# A nanobody against the helical face of a DUF4398 protein

This site asks a binder to cover exposed hydrophobic side chains while accommodating the charged and polar groups scattered among them. Burying the first kind usually pays, whereas taking water from the second costs energy unless a new partner replaces it. The surface is mostly helical and belongs to a DUF4398 domain-containing protein.

Target sequence: MSIRWMMAAGLAALTLSGCASNDPAPLEQMRLTEQALEQAKAVGATDDVAELKLAQDKYAAAQIAMTAESYKKARLLAEQAELDARLAESKVLTQKSKDQLGELDKSLKRLRKQLGETD

Starting nanobody (VHH): QVQLQESGGGLEQPGGSLRLSCATSGVDLDKYYIGWYRQAPGKQRELVATFLSLGRTYYADFVEGRFTISRDNAKNTVYLQMNGLRPEDTAVYYCHAFRIDLGELEILRYWGQGTQVTVSS

Modelled complex:
């Protein structure tokens, strides 16, 4: 008698968990994606950076999926948006490093010319 | 506490215009995704347009540039300007407020009572 009771309770729990719409809301992934967007903007990424625009579009699509309770879709879109935002950040930082090296090269050429003129 | 009241629905002819209003109370318009859903008889409720975070807005593909969402923060009101109305726009239109609190990791959702829009065929 006790074994059949336990089996019935277990079966009811399994049937409740079978719905595809039961995916949990991806709140922590949404937070990570928003932080990545903020970090990209903080280093100077603008809409001119293709990956920032792509990240913003995917994050908006994730927000729409959140309102529709399509949480698996929201999570996947937010994950993609995070990656694009991190790439946008990396592209801006790489360009800043290239610009700094170019300014150093100009400064070295000026110094060599000045030293040749004094010697 | 949170209240959403729609108004501005009615009967229109094809090509006509209506402006829906959603008066809000207990809602911070800067923190909620506030927008509009519609439900035609025998169909599922579908998103029409909404404000999102970071100054973004969304419009469903079927809107095709005919509707514009706007807001007046001083009046705590969100609007849907509906131009170029078609018979397939006939539905009950619901104001919807949705908040993702990323600090508290929670979701809040509220619905208005709905306002009927009817476009004659």
């Amino acid at each position: 008698m006790s074994i059949r009771w336990m089996m019935a309770a277990g079966l009811a729990a399994l049937t409740l968990s079978g719905c595809a719409s039961n995916d949990p809301a991806p709140l922590e992934q949404m937070r990570l994606t928003e932080q990545a967007l903020e970090q990209a903007k903080a280093v100077g990424a603008t809409d001119d950076v293709a990956e920032l625009k792509l990240a913003q579009d995917k994050y908006a699509a994730a927000q729409i999926a959140m309102t529709a309770e399509s949480y698996k879709k929201a999570r996947l879109l937010a994950e993609q948006a995070e990656l694009d935002a991190r790439l946008a950040e990396s592209k801006v930082l790489t360009q800043k490093s290239k610009d700094q090296l170019g300014e150093l090269d100009k400064s070295l050429k000026r110094l060599r010319k000045q030293l040749g003129e004094t010697d | 506490q949170v209240q959403l009241q729609e108004s501005g629905g009615g009967l229109e002819q094809p090509g006509g215009s209506l402006r829906l209003s959603c008066a809000t109370s207990g809602v911070d318009l800067d923190k909620y995704y506030i927008g509009w859903y519609r439900q035609a008889p025998g169909k599922q409720r579908e998103l029409v347009a909404t404000f999102l975070s970071l100054g973004r807005t969304y419009y469903a593909d079927f809107v095709e540039g005919r509707f514009t969402i706007s807001r007046d923060n001083a009046k705590n009101t969100v609007y849907l300007q509906m131009n170029g109305l078609r018979p397939e726009d006939t539905a009950v239109y619901y104001c919807h407020a949705f908040r993702i609190d990323l600090g508290e990791l929670e979701i809040l959702r509220y619905w208005g009572q709905g306002t009927q829009v009817t476009v004659s065929s």

Every structure and binding effect described here is computed, not measured. Numbering is sequential along each chain, with no antibody scheme. All swaps are in the binder, and each mutant is built on and compared with the current lead, initially the starting nanobody.

## CDR3 and the target surface from D57 to Y71

The S53G, I107V, R109V mutant is dropped, as it is predicted to bind worse. In the lead, S53 hydrogen-bonds to target Q63, I107 lies against target L27 and Y71, and R109 bonds to the backbone of target T67. The mutant cannot be placed reliably, and no single swap can be blamed.

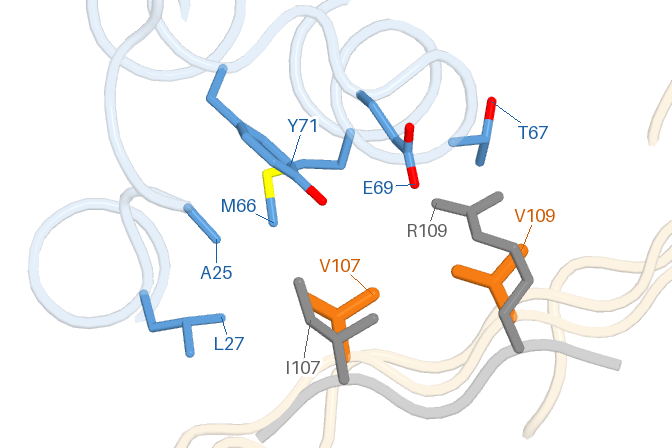
I107V and R109V near target L27, T67, E69 and Y71, with old side chains gray, new ones orange and target residues blue. The close-ups each come from a single predicted structure, whose polar contacts are dashed; the text counts only contacts that most of the models share.

With F98L and R109N in the binder, predicted binding is far worse. F98 ordinarily covers target M66 and T67, and R109 rests against target E69, so both swaps alter the same region. No trustworthy pose emerges to separate their effects.

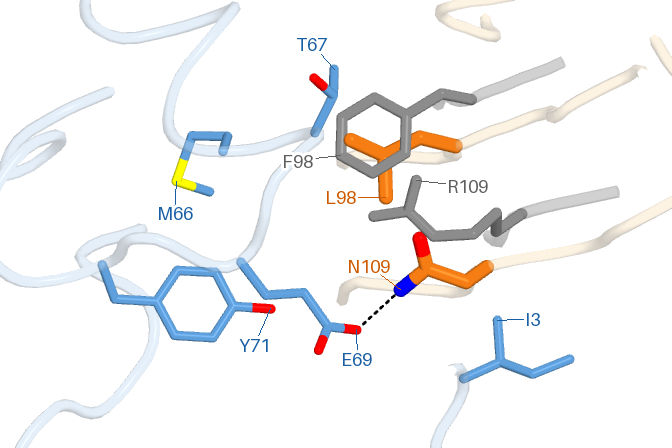
R109N and F98L beside target M66, T67, E69 and Y71.

For L52I, L54I and H96Y together, modelled affinity holds steady, so the lead stays. I52 keeps target A60 but loses I64, position 54 gives up a glancing contact with target K41, and binder R56 loses its bond to the target Q56 backbone. Y96 meets target T67 more fully than histidine does, perhaps compensating.

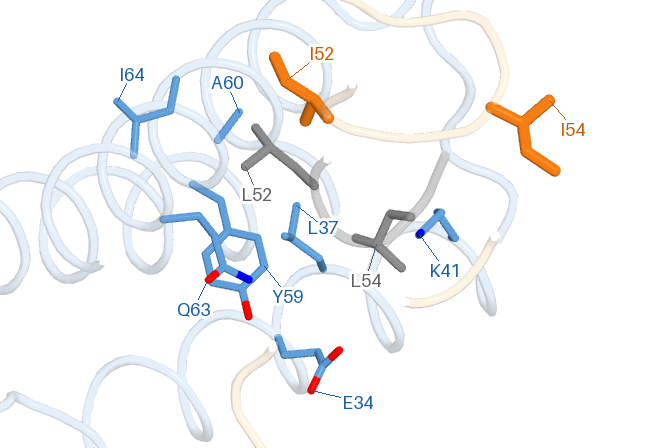
L52I and L54I with target K41, A60, Q63 and I64.

The Y33V, Y58R, H96F mutant brings no predicted gain or loss. V33 forfeits tyrosine's hydrogen bond to target Q63, while R58 retains contact with target I64 and adds a salt bridge to D57. F96 settles onto target T67, whose backbone bond to binder Y37 disappears. These changes may cancel, and none is kept.

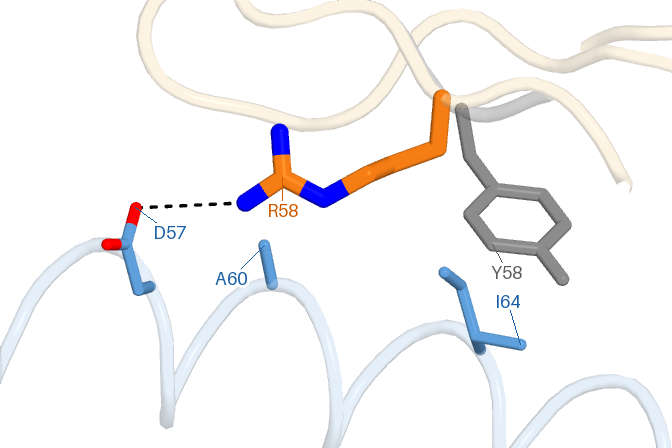
Y58R beside target D57, A60 and I64.

The computed verdict on Y33H is unchanged binding. Histidine still lies against target Q63 but lacks tyrosine's hydrogen bond, and as the pose shifts, binder S53 loses its bond to that glutamine too. Those bonds appear dispensable here.

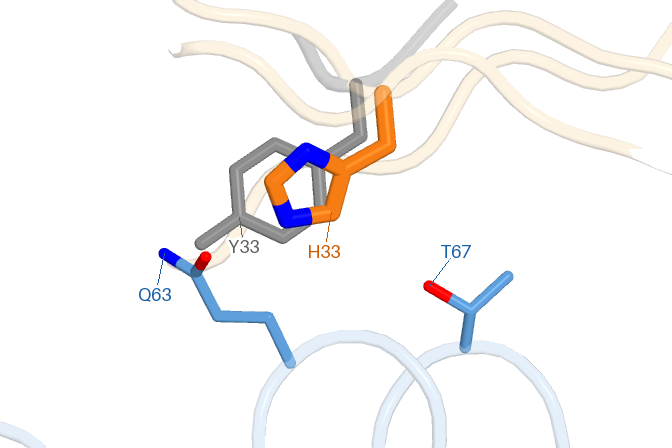
Y33H with target Q63 and T67.

For R109E alone, predicted affinity falls sharply. Glutamate cannot replace arginine as a hydrogen-bond donor to the target T67 backbone, and it brings negative charge toward target E69. Repulsion is plausible, though there is no dependable pose to confirm it.

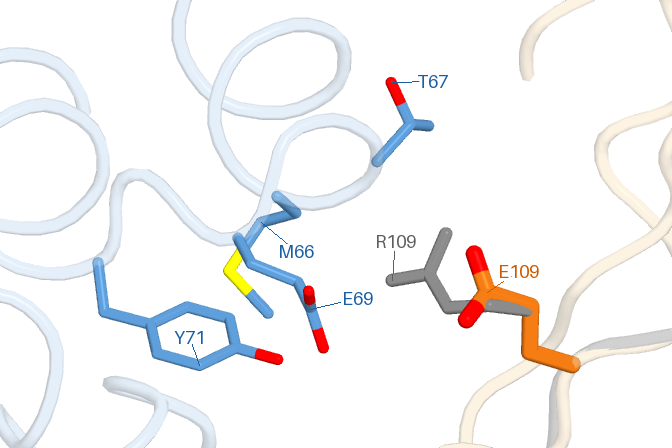
R109E laid onto the earlier design's pose, near target M66, T67, E69 and Y71.

The E106V mutant is expected to bind neither better nor worse. Glutamate and valine both merely graze target L27, which probably leaves a hydrophobic side chain little to bury.

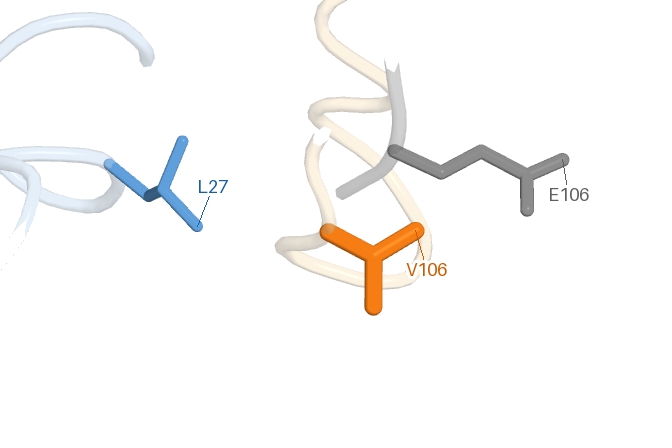
E106V beside target L27.

With Y58N, modelled binding worsens. Asparagine still reaches target I64, but a small amide is presumably a poorer cover for isoleucine than an aromatic ring. Binder R56 also loses its hydrogen bond to the target Q56 backbone.

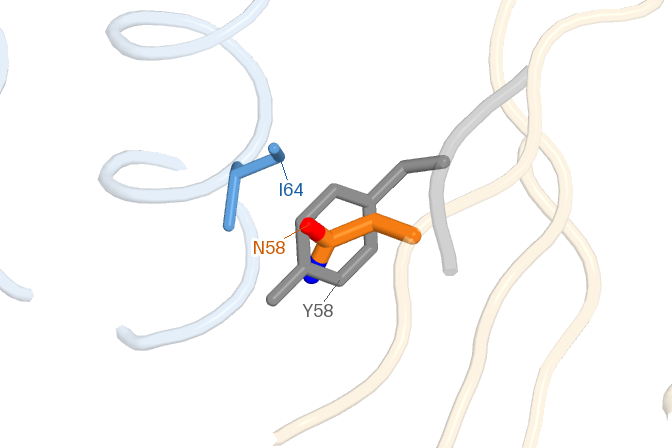
Y58N beside target I64.

## Around target Y71, R31 and Q63

For G103R with I107Q, predicted affinity improves, and this mutant becomes the current lead. Q107 exchanges isoleucine's packing against target L27 and Y71 for a hydrogen bond to that tyrosine. R103 brushes target R31, where glycine has no lasting contact.

The pose shifts, letting binder R109 bond to target Y71 as well, while binder Y37, S53 and R56 lose hydrogen bonds. A polar partner may suit the tyrosine's hydroxyl, but neither swap is tested alone.

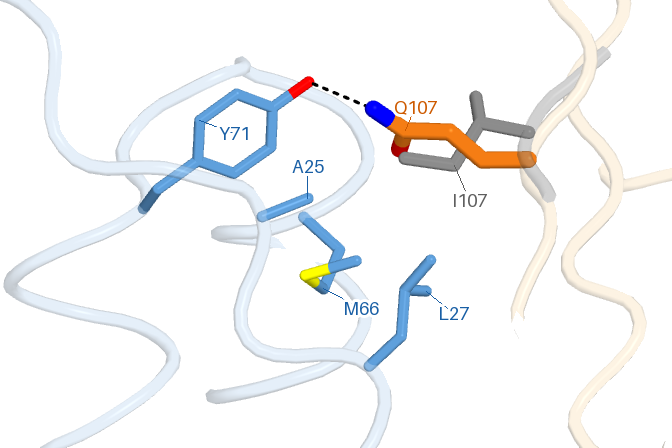
I107Q among target A25, L27, M66 and Y71.

The R103K, R109K mutant is discarded, with far weaker predicted binding. K103 loses the light contact with target R31. K109 preserves the lead's salt bridge to target E69 but none of arginine's hydrogen bonds to target Y71 or the M66 and T67 backbone. Both swaps conserve charge, so the branched guanidinium group may matter in itself.

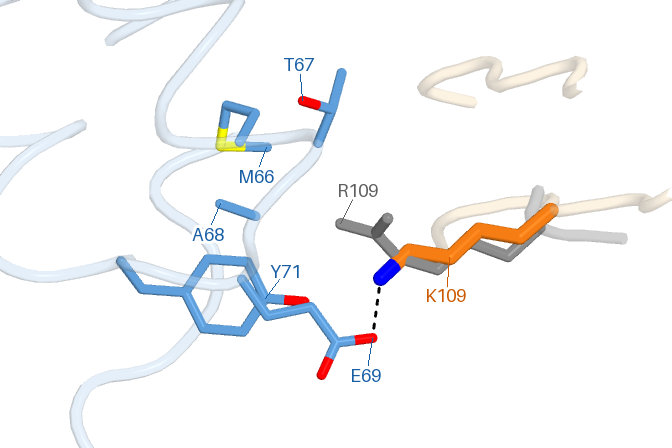
R109K near target M66, T67, E69 and Y71.

The verdict on Y33Q is weaker computed binding. Glutamine hydrogen-bonds to target T67 and abandons target Q63, which tyrosine both covers and bonds. Since histidine keeps that packing and is tolerated, lost cover may be the cost; valine offers little cover either, but its companion swaps could mask that.

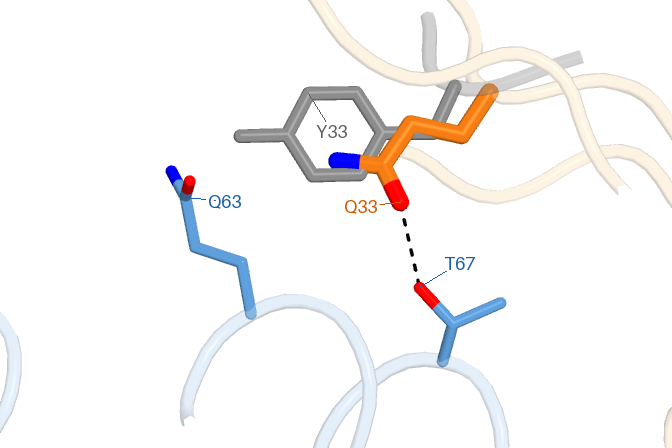
Y33Q with target Q63 and T67.

For Y58F with L102I, expected affinity declines. F58 still covers target I64. The larger visible change is at 102: leucine sits against target M30, R31 and E34 and makes a backbone hydrogen bond with R31, whereas isoleucine meets target L27, E28 and R31 without that bond. Binder L105 also loses packing. Branching near the backbone may fit poorly, although the missing hydroxyl at 58 could contribute.

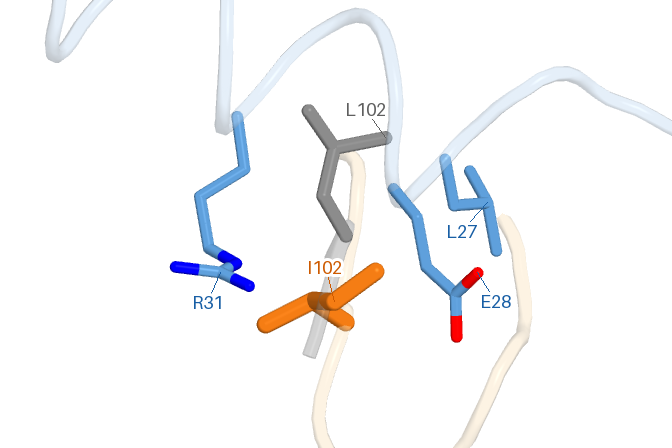
L102I near target L27, E28 and R31, with the old binder laid onto the new pose.

The Y33L, I100L, E106R mutant is a keeper, predicted to bind better, and all its swaps enter the current lead. L33 covers target Q63 without a hydrogen bond. L100 only skims target L27, M30 and M66, where isoleucine sits firmly against M66, and position 106 still grazes target L27.

These local contacts hardly explain the gain. It may come from restored hydrogen bonds between binder Y37, S53 and R56 and target T67, Q63 and Q56, respectively, although binder R109 lets go of target Y71.

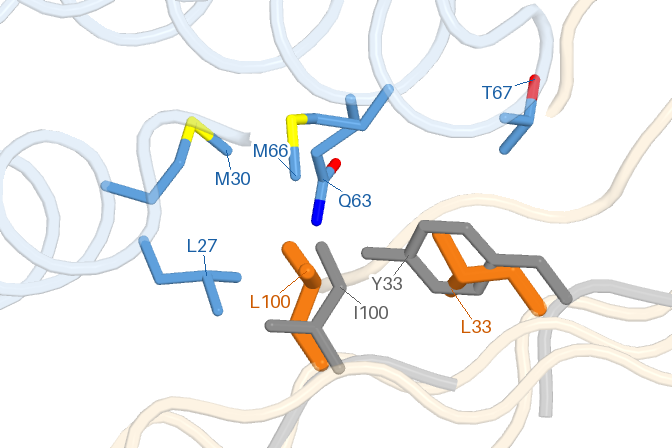
I100L and Y33L with target L27, M30, Q63, M66 and T67.

## The rim and the loop at target E69

With K31T, E104R and R106E, predicted binding is steady. Binder positions 31 and 104 make no persistent contact before or after, and 106 stays at the fringe of target L27. Charge seems to matter little at these peripheral positions.

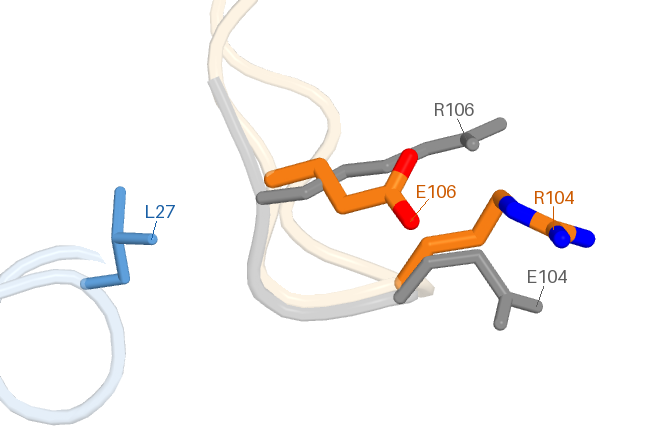
R106E and E104R with target L27.

For R109E on this newer lead, modelled affinity declines. Glutamate finds no stable partner, giving up the salt bridge to target E69 and the bonds to the target M66 and T67 backbone. Binder Y37 and R56 lose their bonds to target backbone too, suggesting that the disturbance spreads.

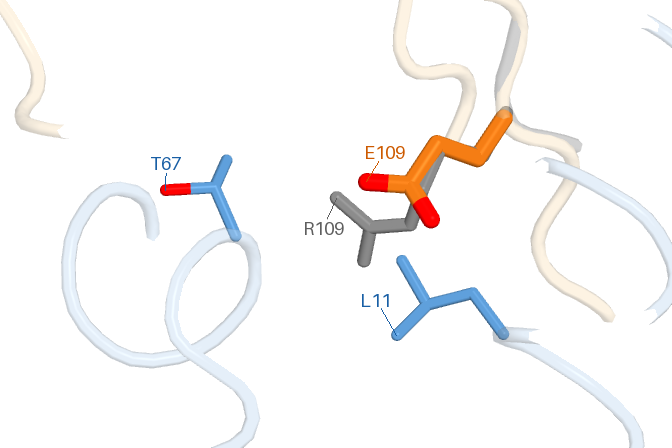
R109E with target L11 and T67, the old binder laid onto the new pose.

The S53A, Y58H, R109E mutant is rejected, as it is predicted to bind far worse. E109 again loses arginine's contacts, A53 lacks the hydroxyl that bonds target Q63, and H58 stays against target I64. The drop exceeds that of R109E alone, so one or both of the other swaps probably add a cost.

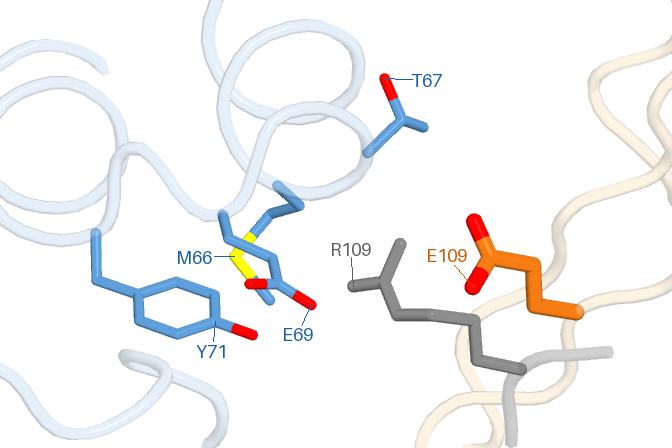
R109E near target M66, T67, E69 and Y71.

## Packing over target M30, I64 and M66

The computed verdict on L102F is no real change, and leucine stays. Phenylalanine occupies the same patch of target M30, R31 and E34, without the backbone hydrogen bond to R31. Binder L100 gains contact with target M30 as binder L105 loses target R31. There appears to be room for a ring but no reward.

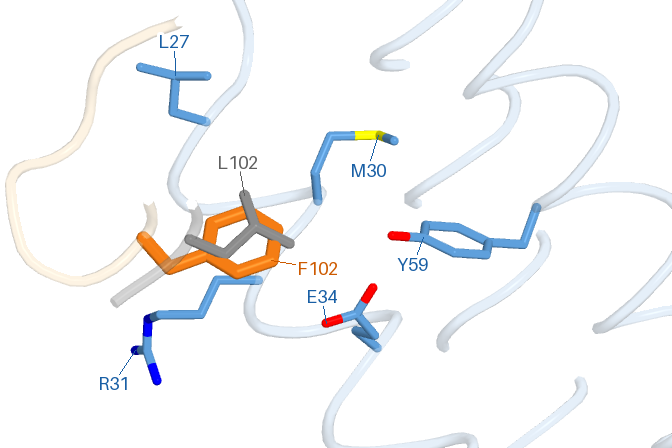
L102F against target M30, R31 and E34.

For L54D, Y58W and R109L together, predicted affinity holds level, and none is adopted. D54 loses a faint contact with target K41, W58 keeps target I64, and L109 loses all of arginine's interactions. The larger ring, or new packing of binder Y37 against target T67 and binder L100 against target M30 and M66, may compensate. Leucine also avoids placing an acid beside target E69.

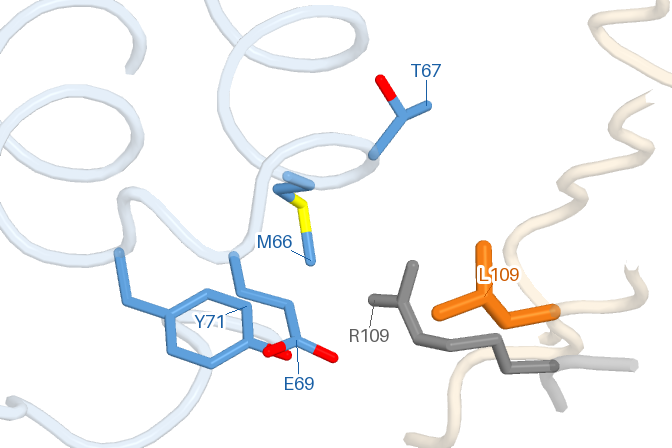
R109L near target M66, T67, E69 and Y71.

The F98L mutant is kept, with better predicted binding. Leucine covers target M66 and T67 as phenylalanine does. Binder Y37 and L47 now rest against target T67 and binder L52 against target Q63, though Y37 loses its bond to the threonine side chain. The smaller residue may let its neighbours settle closer. This points to R109N in the earlier loss with F98L, although the surrounding sequence differs.

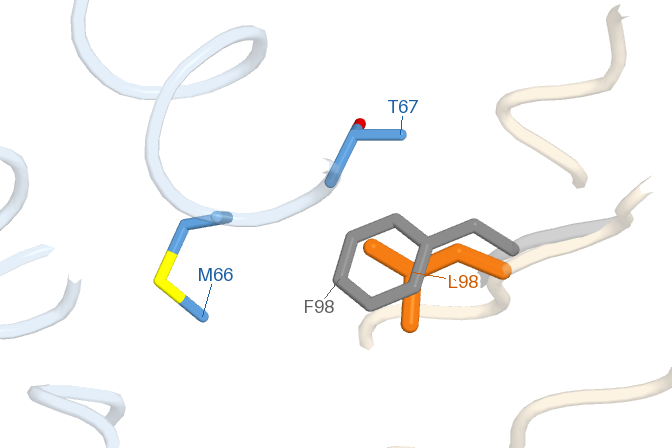
F98L beside target M66 and T67.

## The whole interface

That last mutant is the best design, predicted to bind far better than the start and modelled with a confident interface. It carries Y33L, F98L, I100L, G103R, E106R and I107Q.

Final sequence: QVQLQESGGGLEQPGGSLRLSCATSGVDLDKYLIGWYRQAPGKQRELVATFLSLGRTYYADFVEGRFTISRDNAKNTVYLQMNGLRPEDTAVYYCHALRLDLRELRQLRYWGQGTQVTVSS

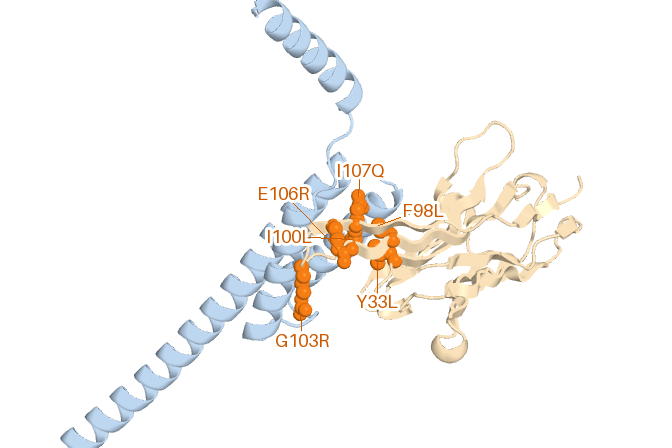
The final complex, with the target pale blue, the binder pale orange and side chains that differ from the start as orange spheres.

The predictions favor hydrophobic cover along the helices. Leucines at binder positions 98 and 100 cover target M66, with leucine preferred to phenylalanine at 98. Binder L102 and L105 cover the target helix from L27 to E34, and phenylalanine is also acceptable at 102. Position 33 suits a side chain that lies against target Q63, such as leucine, tyrosine or histidine, while binder L52 and a large residue at 58 cover target I64.

Around that packing, they favor specific polar partners: binder Y37 for the target T67 backbone, S53 for target Q63, R56 for target D57, and Q107 for target Y71. Arginine is the best-supported choice at 109, where it engages both target E69 and the nearby backbone, though leucine is tolerated in one combination.

The predictions argue most clearly against glutamate at 109, and also against asparagine at 58 and glutamine at 33. Lysine, asparagine or valine at 109 and isoleucine at 102 are suspect, but appear only alongside other swaps. Binder positions 31, 104 and 106 seem to ask for little in particular.